# Nanobody edits at a predicted interface with a DUF2007 domain-containing protein

The target was a DUF2007 domain-containing protein from Chitinophagaceae bacterium.

Target sequence: MDTHHSGETAEVAGIFNDTVEAGVAQNKLAEAGIESFVHDENVLGMNPLGGVKLKVFSKDLALAKKILQEEK

Starting nanobody, numbered sequentially rather than by an antibody scheme: QVQLQESGGGLVMTGGSLRLSCAVSGRTVSDLTVAWFRQAPGKEREFVSGMLAGSGTTYSADSVKDRFTISRDKTKNTVYLQMNSLKPEDTAVYYCAATDLYLSPGYTAAEDFQYWGQGTQVTVSS

Computed backbone of the complex, before any changes:
Amino acid sequence: MDTHHSGETAEVAGIFNDTVEAGVAQNKLAEAGIESFVHDENVLGMNPLGGVKLKVFSKDLALAKKILQEEK
Amino acid sequence: QVQLQESGGGLVMTGGSLRLSCAVSGRTVSDLTVAWFRQAPGKEREFVSGMLAGSGTTYSADSVKDRFTISRDKTKNTVYLQMNSLKPEDTAVYYCAATDLYLSPGYTAAEDFQYWGQGTQVTVSS
Repeated sequence: MDTHHSGETAEVAGIFNDTVEAGVAQNKLAEAGIESFVHDENVLGMNPLGGVKLKVFSKDLALAKKILQEEK
Repeated sequence: QVQLQESGGGLVMTGGSLRLSCAVSGRTVSDLTVAWFRQAPGKEREFVSGMLAGSGTTYSADSVKDRFTISRDKTKNTVYLQMNSLKPEDTAVYYCAATDLYLSPGYTAAEDFQYWGQGTQVTVSS
């Protein structure tokens, strides 16, 4: 069932106001070699109180959080 | 384990000031995005003011931005909310909340904060 990486799960690293902001952050992670996924639950109506979530594999979570918290 | 403990609430006259404190343990305060929320009787919890992890960039609800200032003290590992020019409509339980997730500036949804304090009551009398 884990078709991405053996023993890895996708974890939320950041939450953004829209997909444009998430995309910019995704590019920043890609520059560091971190694969990421954008998940906008508001478009699906499943989490109307949430923002756009950017997820990474668990192995990258700590580094991804540090990268995203750096000043632009 | 991150824990948050609020203090500094109380009764104050209209026009007065209070400073709320949120003592953080378990993590360095600058590694967390910390925000204040409030909930008045019969109302939904609402965002008041927040400070981003790392940069310390602040953002506040329009209703308080000219009167309330959020700050942090790394040596005491504490976040403060300085509330000036208080009005009766500021009466509420004030909650400190935190997350180590990146949140865009201006993001205010309470559901995405991982850690919460127990709340401190602020009552503003006329």

All structures and binding changes were computed rather than measured, and reflect a prediction model's assessment of each variant's interface.

## 1. Positions 100, 102 and 103

The first candidate changed D to E at position 100, Y to W at 102 and L to F at 103, all in CDR3. Its predicted interface was less stable than that of the template (the best design so far, initially the starting nanobody).

In the template, binder D100 formed a salt bridge with target K65, and binder L103 lay against target I15. Binder Y102 made backbone hydrogen bonds to target strand residues A13 and I15 while resting against F16, L68 and Q69. The candidate could not be placed reliably. Three larger side chains may have crowded the site, but their effects were inseparable.

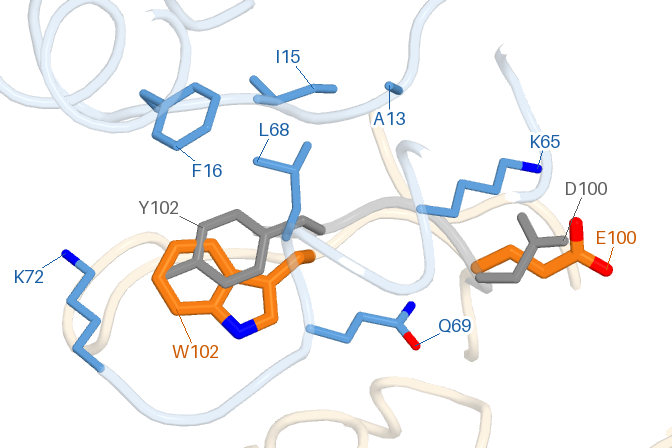
Y to W at 102 and D to E at 100, overlaid on the earlier pose near target F16, K65 and Q69, with old side chains gray, new ones orange and target residues blue. Only one of the repeated predictions is pictured each time, with dashes for its possible hydrogen bonds; some don't hold up in repeat predictions, and the text doesn't count them.

## 2. Position 104

Judged against the template, S to N at position 104 diminished predicted binding. Binder S104 had paired its backbone with target I15, contacted F16 and hydrogen-bonded to E21 on a target helix. With asparagine, no dependable binding mode emerged, suggesting that the longer amide could not reproduce serine's close fit.

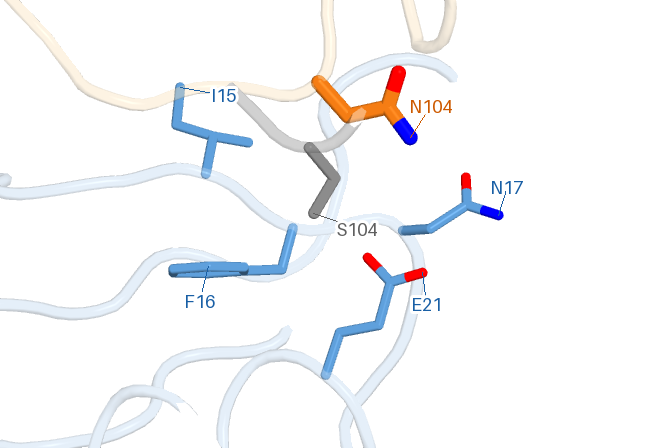
S to N at 104, with target I15, F16, N17 and E21.

## 3. Position 101

For L to I at position 101, predicted binding went up, and the candidate became the template. Leucine had rested on target V12 and A13, whereas isoleucine only grazed V12 through I15 and K65. These lighter contacts did not explain the gain, although β-branched residues favor extended backbones and might support the neighboring strand pairing.

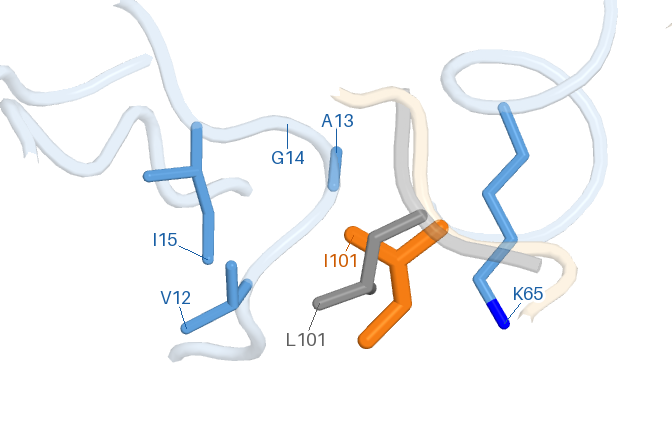
L to I at 101, with target V12 through I15 and K65.

## 4. Position 106

With G to L at position 106, predicted affinity was roughly maintained, and the template was kept. Glycine had brushed target N17, and leucine added only a glancing contact with L49. Binder I101 settled against target A13, while binder Y107 lost its hydrogen bond to the target G51 backbone, changes that may have offset each other.

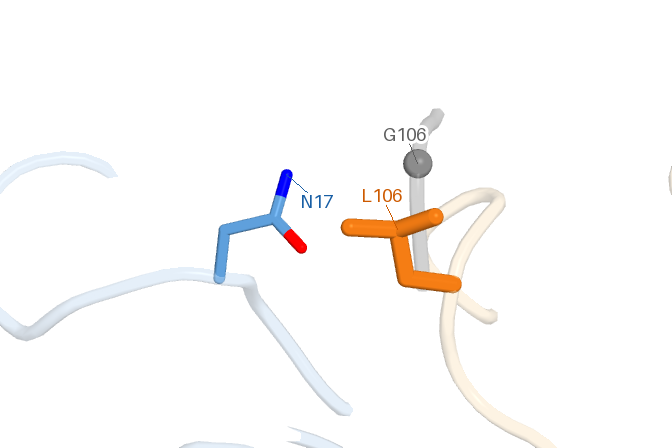
G to L at 106, with target N17.

## 5. Positions 100, 104 and 106

The candidate combined D to A at position 100, S to D at 104 and G to S at 106; predicted binding was greatly diminished. No reliable complex was obtained. Alanine could not keep the salt bridge to target K65, and aspartate would bring a negative charge near target E21. Either could have contributed, as could the loss of glycine's flexibility.

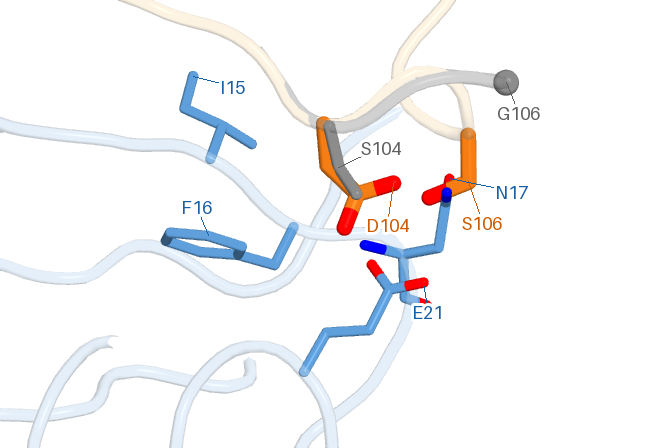
S to D at 104 and G to S at 106, overlaid on the earlier pose near target F16, N17 and E21.

## 6. Position 101

Once I was changed to P at position 101, the predicted interaction was severely undermined. Isoleucine's light contacts along the target strand gave way to an uncertain placement of the nanobody. Proline restricts the backbone and lacks an amide hydrogen, so it probably distorted the segment that paired with target A13 and I15.

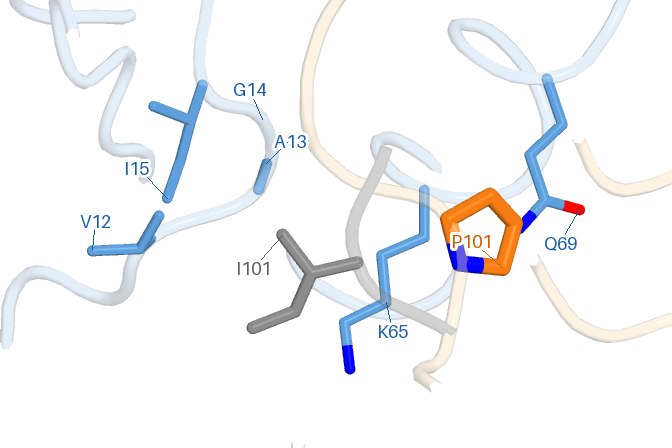
I to P at 101, overlaid on the earlier pose near target V12 through I15.

## 7. Position 107

After Y to R at position 107, the predicted interface was more stable, and this candidate became the template. Tyrosine had lain against target I15, G50 and G51, hydrogen-bonding to the G51 backbone. Arginine kept the I15 contact and bonded instead to the backbone of L49 and G50. Its flexible chain and multiple donors plausibly suited the loop's carbonyls in this template.

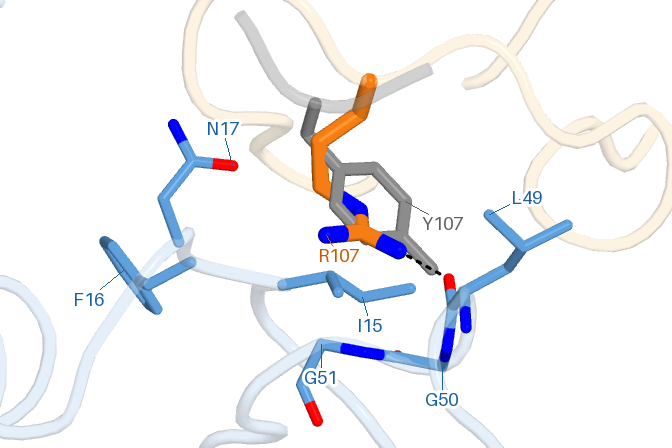
Y to R at 107, with target I15, L49, G50 and G51.

## 8. Positions 102, 104 and 107

Relative to the template, Y to N at position 102, S to V at 104 and R to M at 107 sharply reduced predicted binding. The model found no convincing arrangement. The edits removed the ring beside target F16 and L68, the hydroxyl near E21 and the donors facing L49 and G50, so no single loss could be blamed.

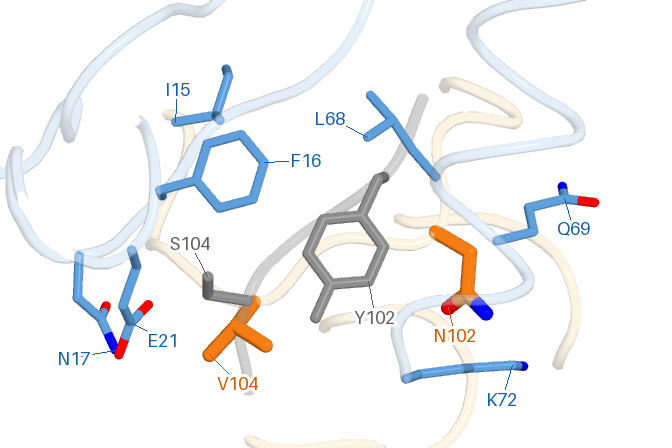
Y to N at 102 and S to V at 104, with target F16, E21 and L68.

## 9. Position 104

For S to R at position 104, predicted binding was far down. Arginine could in principle pair with target E21, yet the complex no longer had a well-defined geometry. Fit at serine's site beside target I15 and F16 apparently mattered more than complementary charge.

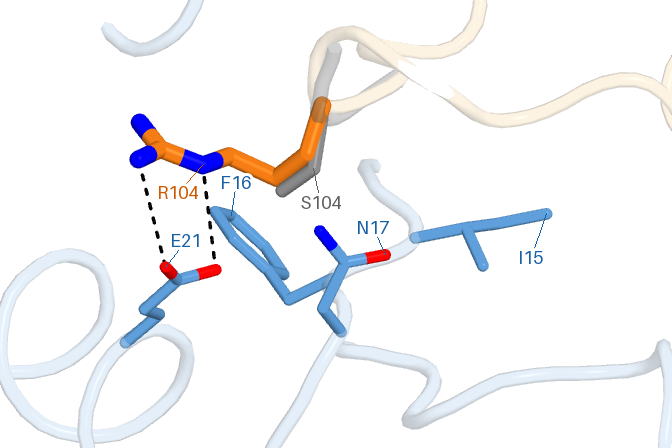
S to R at 104, with target I15, F16 and E21.

## 10. Positions 102, 103 and 114

With Y to H at position 102, L to S at 103 and Q to K at 114, predicted affinity decreased steeply. The candidate lacked a trustworthy docked position. Binder Q114 had made no consistent target contact, so reduced hydrophobic cover over target I15, F16 and L68 was the likelier cause, though it was not isolated.

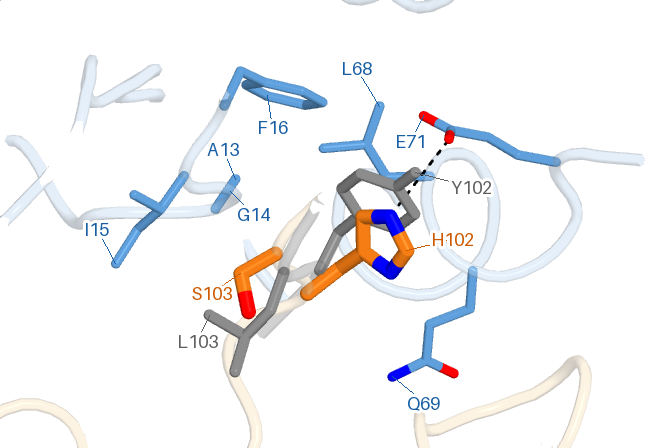
Y to H at 102 and L to S at 103, with target I15, F16 and L68.

## 11. Position 112

The candidate carried D to V at position 112; predicted binding was diminished. Both side chains rested against target I15, so the contacts did not account for the decline. A hydrophobic residue offered no advantage here, and the carboxylate may have had an electrostatic role.

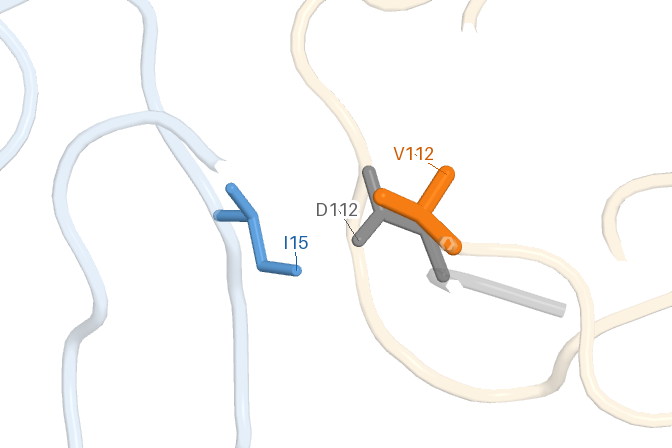
D to V at 112, with target I15.

## 12. Position 104

Once S was changed to I at position 104, the modelled interaction was weakened. Isoleucine preserved the backbone pairing with target I15 and the F16 contact, but touched E21 without hydrogen-bonding to it. Binder P105 also lost its backbone bond to target N17. A larger residue could therefore be accommodated, apparently at the expense of polar contacts.

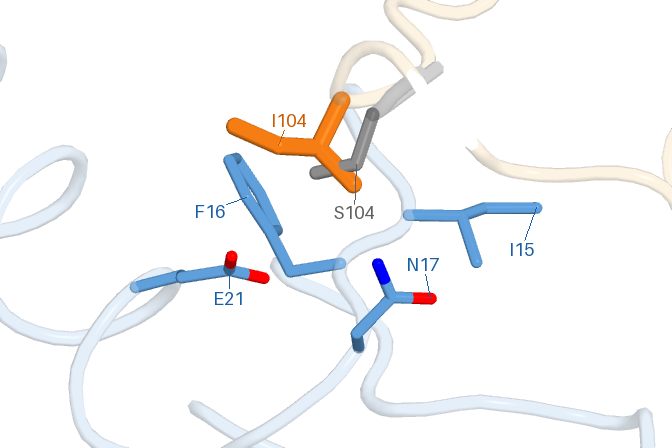
S to I at 104, with target I15, F16, N17 and E21.

## 13. Positions 53, 101 and 105

After A to W at position 53, I to H at 101 and P to N at 105, the predicted interface was less stable. In CDR2, tryptophan lost alanine's faint contact with target Q69. Histidine retained only target V12, where isoleucine by now lay against V12, A13 and I15. Asparagine kept the backbone bond to target N17.

Binder D100 shifted its backbone bond from target Q69 to K65 but lost its close packing there. New bonds from binder D31 to target K65 and binder S104 to target N17 evidently did not compensate.

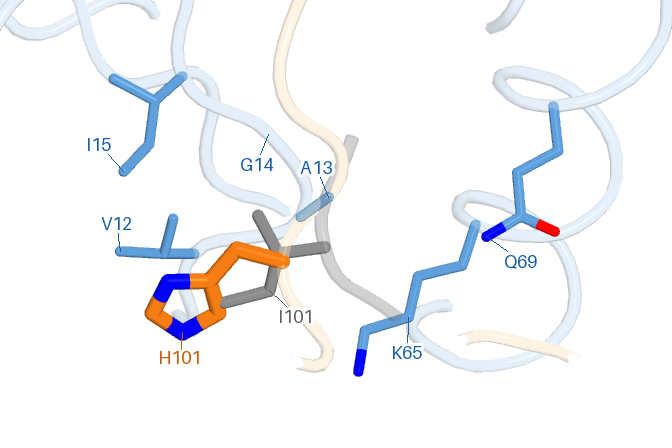
I to H at 101, with target V12, A13 and I15.

## 14. Position 107

Judged against the template, R to W at position 107 lowered predicted binding. Tryptophan covered target I15, G50 and G51 but made neither of arginine's bonds to the L49 and G50 backbone. In this template, added aromatic surface seemed a poor exchange for them.

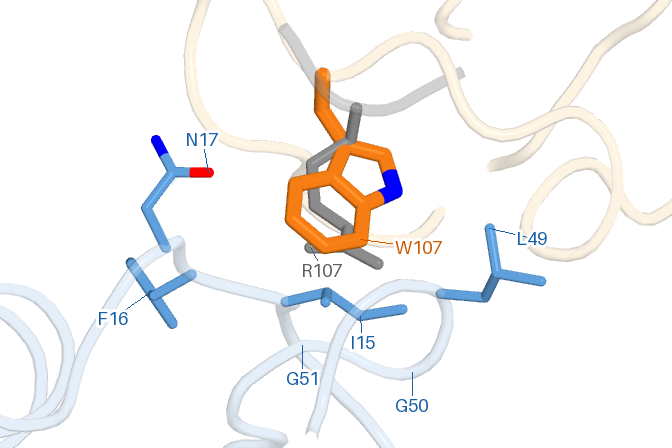
R to W at 107, with target I15, L49, G50 and G51.

## 15. Positions 102, 104 and 107

For Y to M at position 102, S to M at 104 and R to I at 107, predicted binding fell heavily. No credible complex was modelled. The aliphatic replacements offered neither a ring against target F16 nor side-chain hydrogen bonds to E21 and the L49–G50 backbone, and these losses may have compounded.

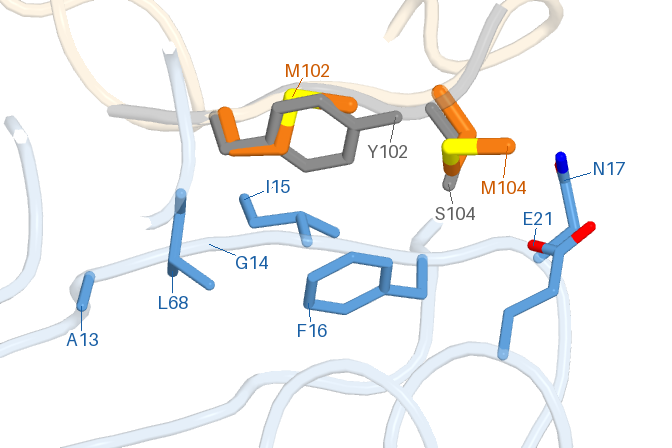
Y to M at 102 and S to M at 104, with target I15, F16, E21 and L68.

## 16. Positions 57, 102 and 107

With T to S at position 57, Y to F at 102 and R to Y at 107, predicted affinity decreased. Serine, in CDR2, skimmed target E71, and phenylalanine reproduced tyrosine's contacts. Binder Y107 regained its earlier contacts with target G50 and G51 but gave up arginine's bonds. That reversal of candidate 7 was a possible cause, though not separately tested here.

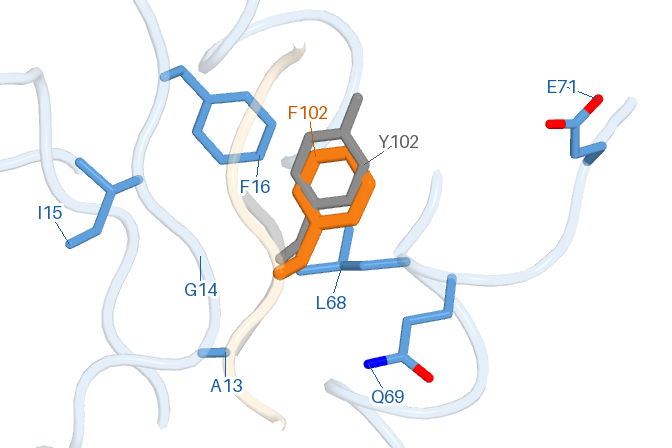
Y to F at 102, with target A13, I15, F16, L68 and Q69.

## 17. Position 105

The candidate carried P to F at position 105; predicted binding was enhanced, and it became the template. The backbone bond to target N17 persisted. Binder Y102 gained contact with target K72 and binder A109 with target L49, while binder D100 lost its backbone bond to target Q69. Replacing the rigid proline may have let CDR3 reseat itself.

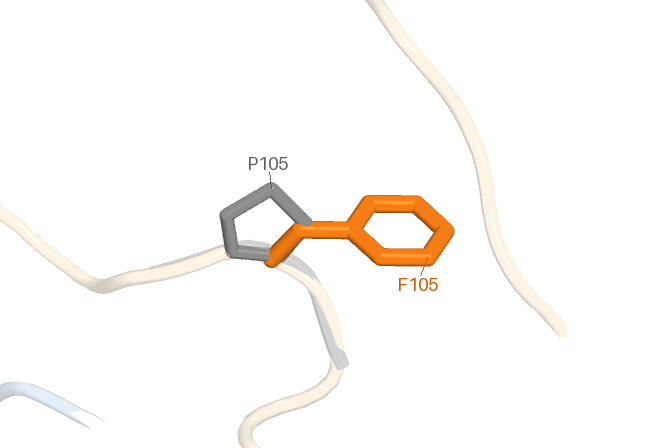
P to F at 105, with no target residue close enough to be drawn.

## 18. Position 102

Once Y was changed to F at position 102, the predicted interaction was essentially preserved, and the template was retained. Phenylalanine kept the backbone bonds and the contacts with target F16, L68 and Q69, losing only K72, while binder I101 gained target G14. The hydroxyl thus appeared dispensable.

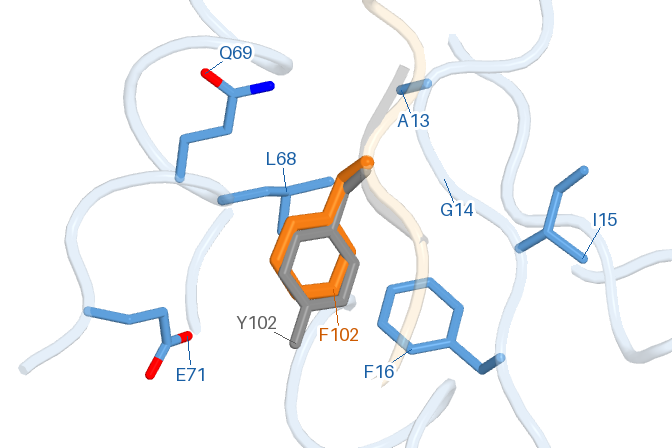
Y to F at 102, with target A13, I15, F16, L68 and Q69.

## 19. Positions 57, 102 and 107

After T to S at position 57, Y to F at 102 and R to Y at 107, now alongside binder F105, the predicted interface was more stable, and the candidate became the template.

Binder S57 made no lasting target contact, and F102 behaved as in candidate 18. Y107 rested on target I15, giving up arginine's bonds to N17, L49 and G50. Binder F105 gained target I15 but lost its backbone bond to N17, while binder S104 bonded to the N17 backbone and binder I101 reached target G14. The same edits had lowered predicted binding in candidate 16, so their effect evidently depended on position 105, perhaps through joint packing around target I15.

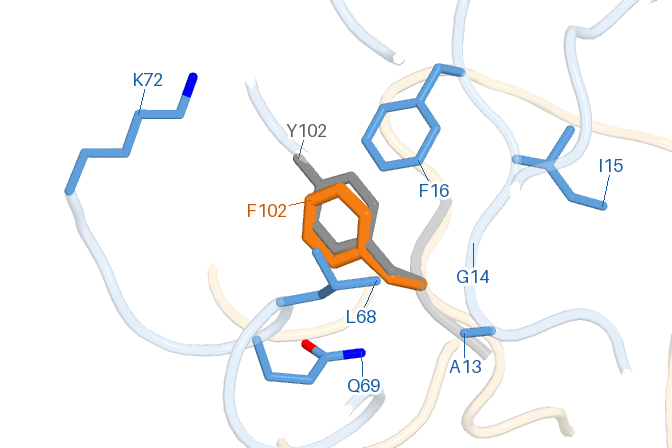
Y to F at 102, with target I15, F16, L68, Q69 and K72.

## Final design and target preferences

Candidate 19 was the best overall, with a confidently modelled interface and far better predicted binding than the start. It carried T to S at position 57, L to I at 101, Y to F at 102 and P to F at 105, with position 107 back at tyrosine.

Final sequence: QVQLQESGGGLVMTGGSLRLSCAVSGRTVSDLTVAWFRQAPGKEREFVSGMLAGSGSTYSADSVKDRFTISRDKTKNTVYLQMNSLKPEDTAVYYCAATDIFLSFGYTAAEDFQYWGQGTQVTVSS

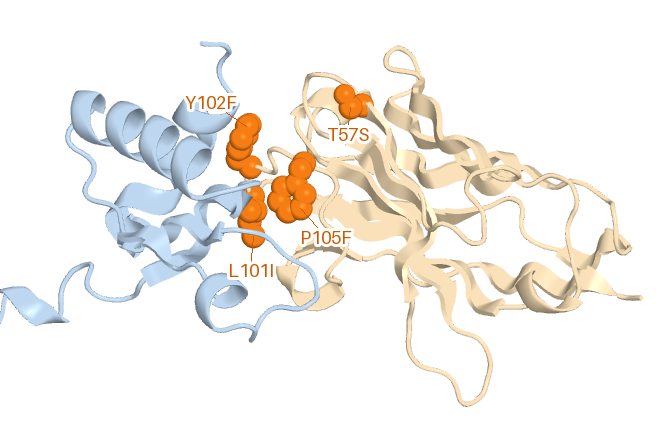
The final complex, with the target pale blue, the binder pale orange and side chains that differ from the start as orange spheres.

The predictions favored a CDR3 that paired with target A13 and I15 through the backbone of binder positions 102 and 104, and surrounded I15 with hydrophobic side chains. They favored isoleucine at binder position 101, leucine at 103, and phenylalanine or tyrosine at 102, against target F16, L68 and Q69. Phenylalanine at 105 finally contacted target I15, F16, N17 and G51. At 107, arginine was preferred alongside P105, whereas tyrosine served in the final combination.

The favored polar residues were binder S104, hydrogen-bonded to target E21, and binder D100 and D112, which ended in salt bridges with target K65 and K53, respectively. The predictions argued against proline at 101, valine at 112, tryptophan in place of arginine at 107 and every tested replacement of serine at 104. Non-aromatic residues at 102 also fared poorly, although they were tried only alongside other edits.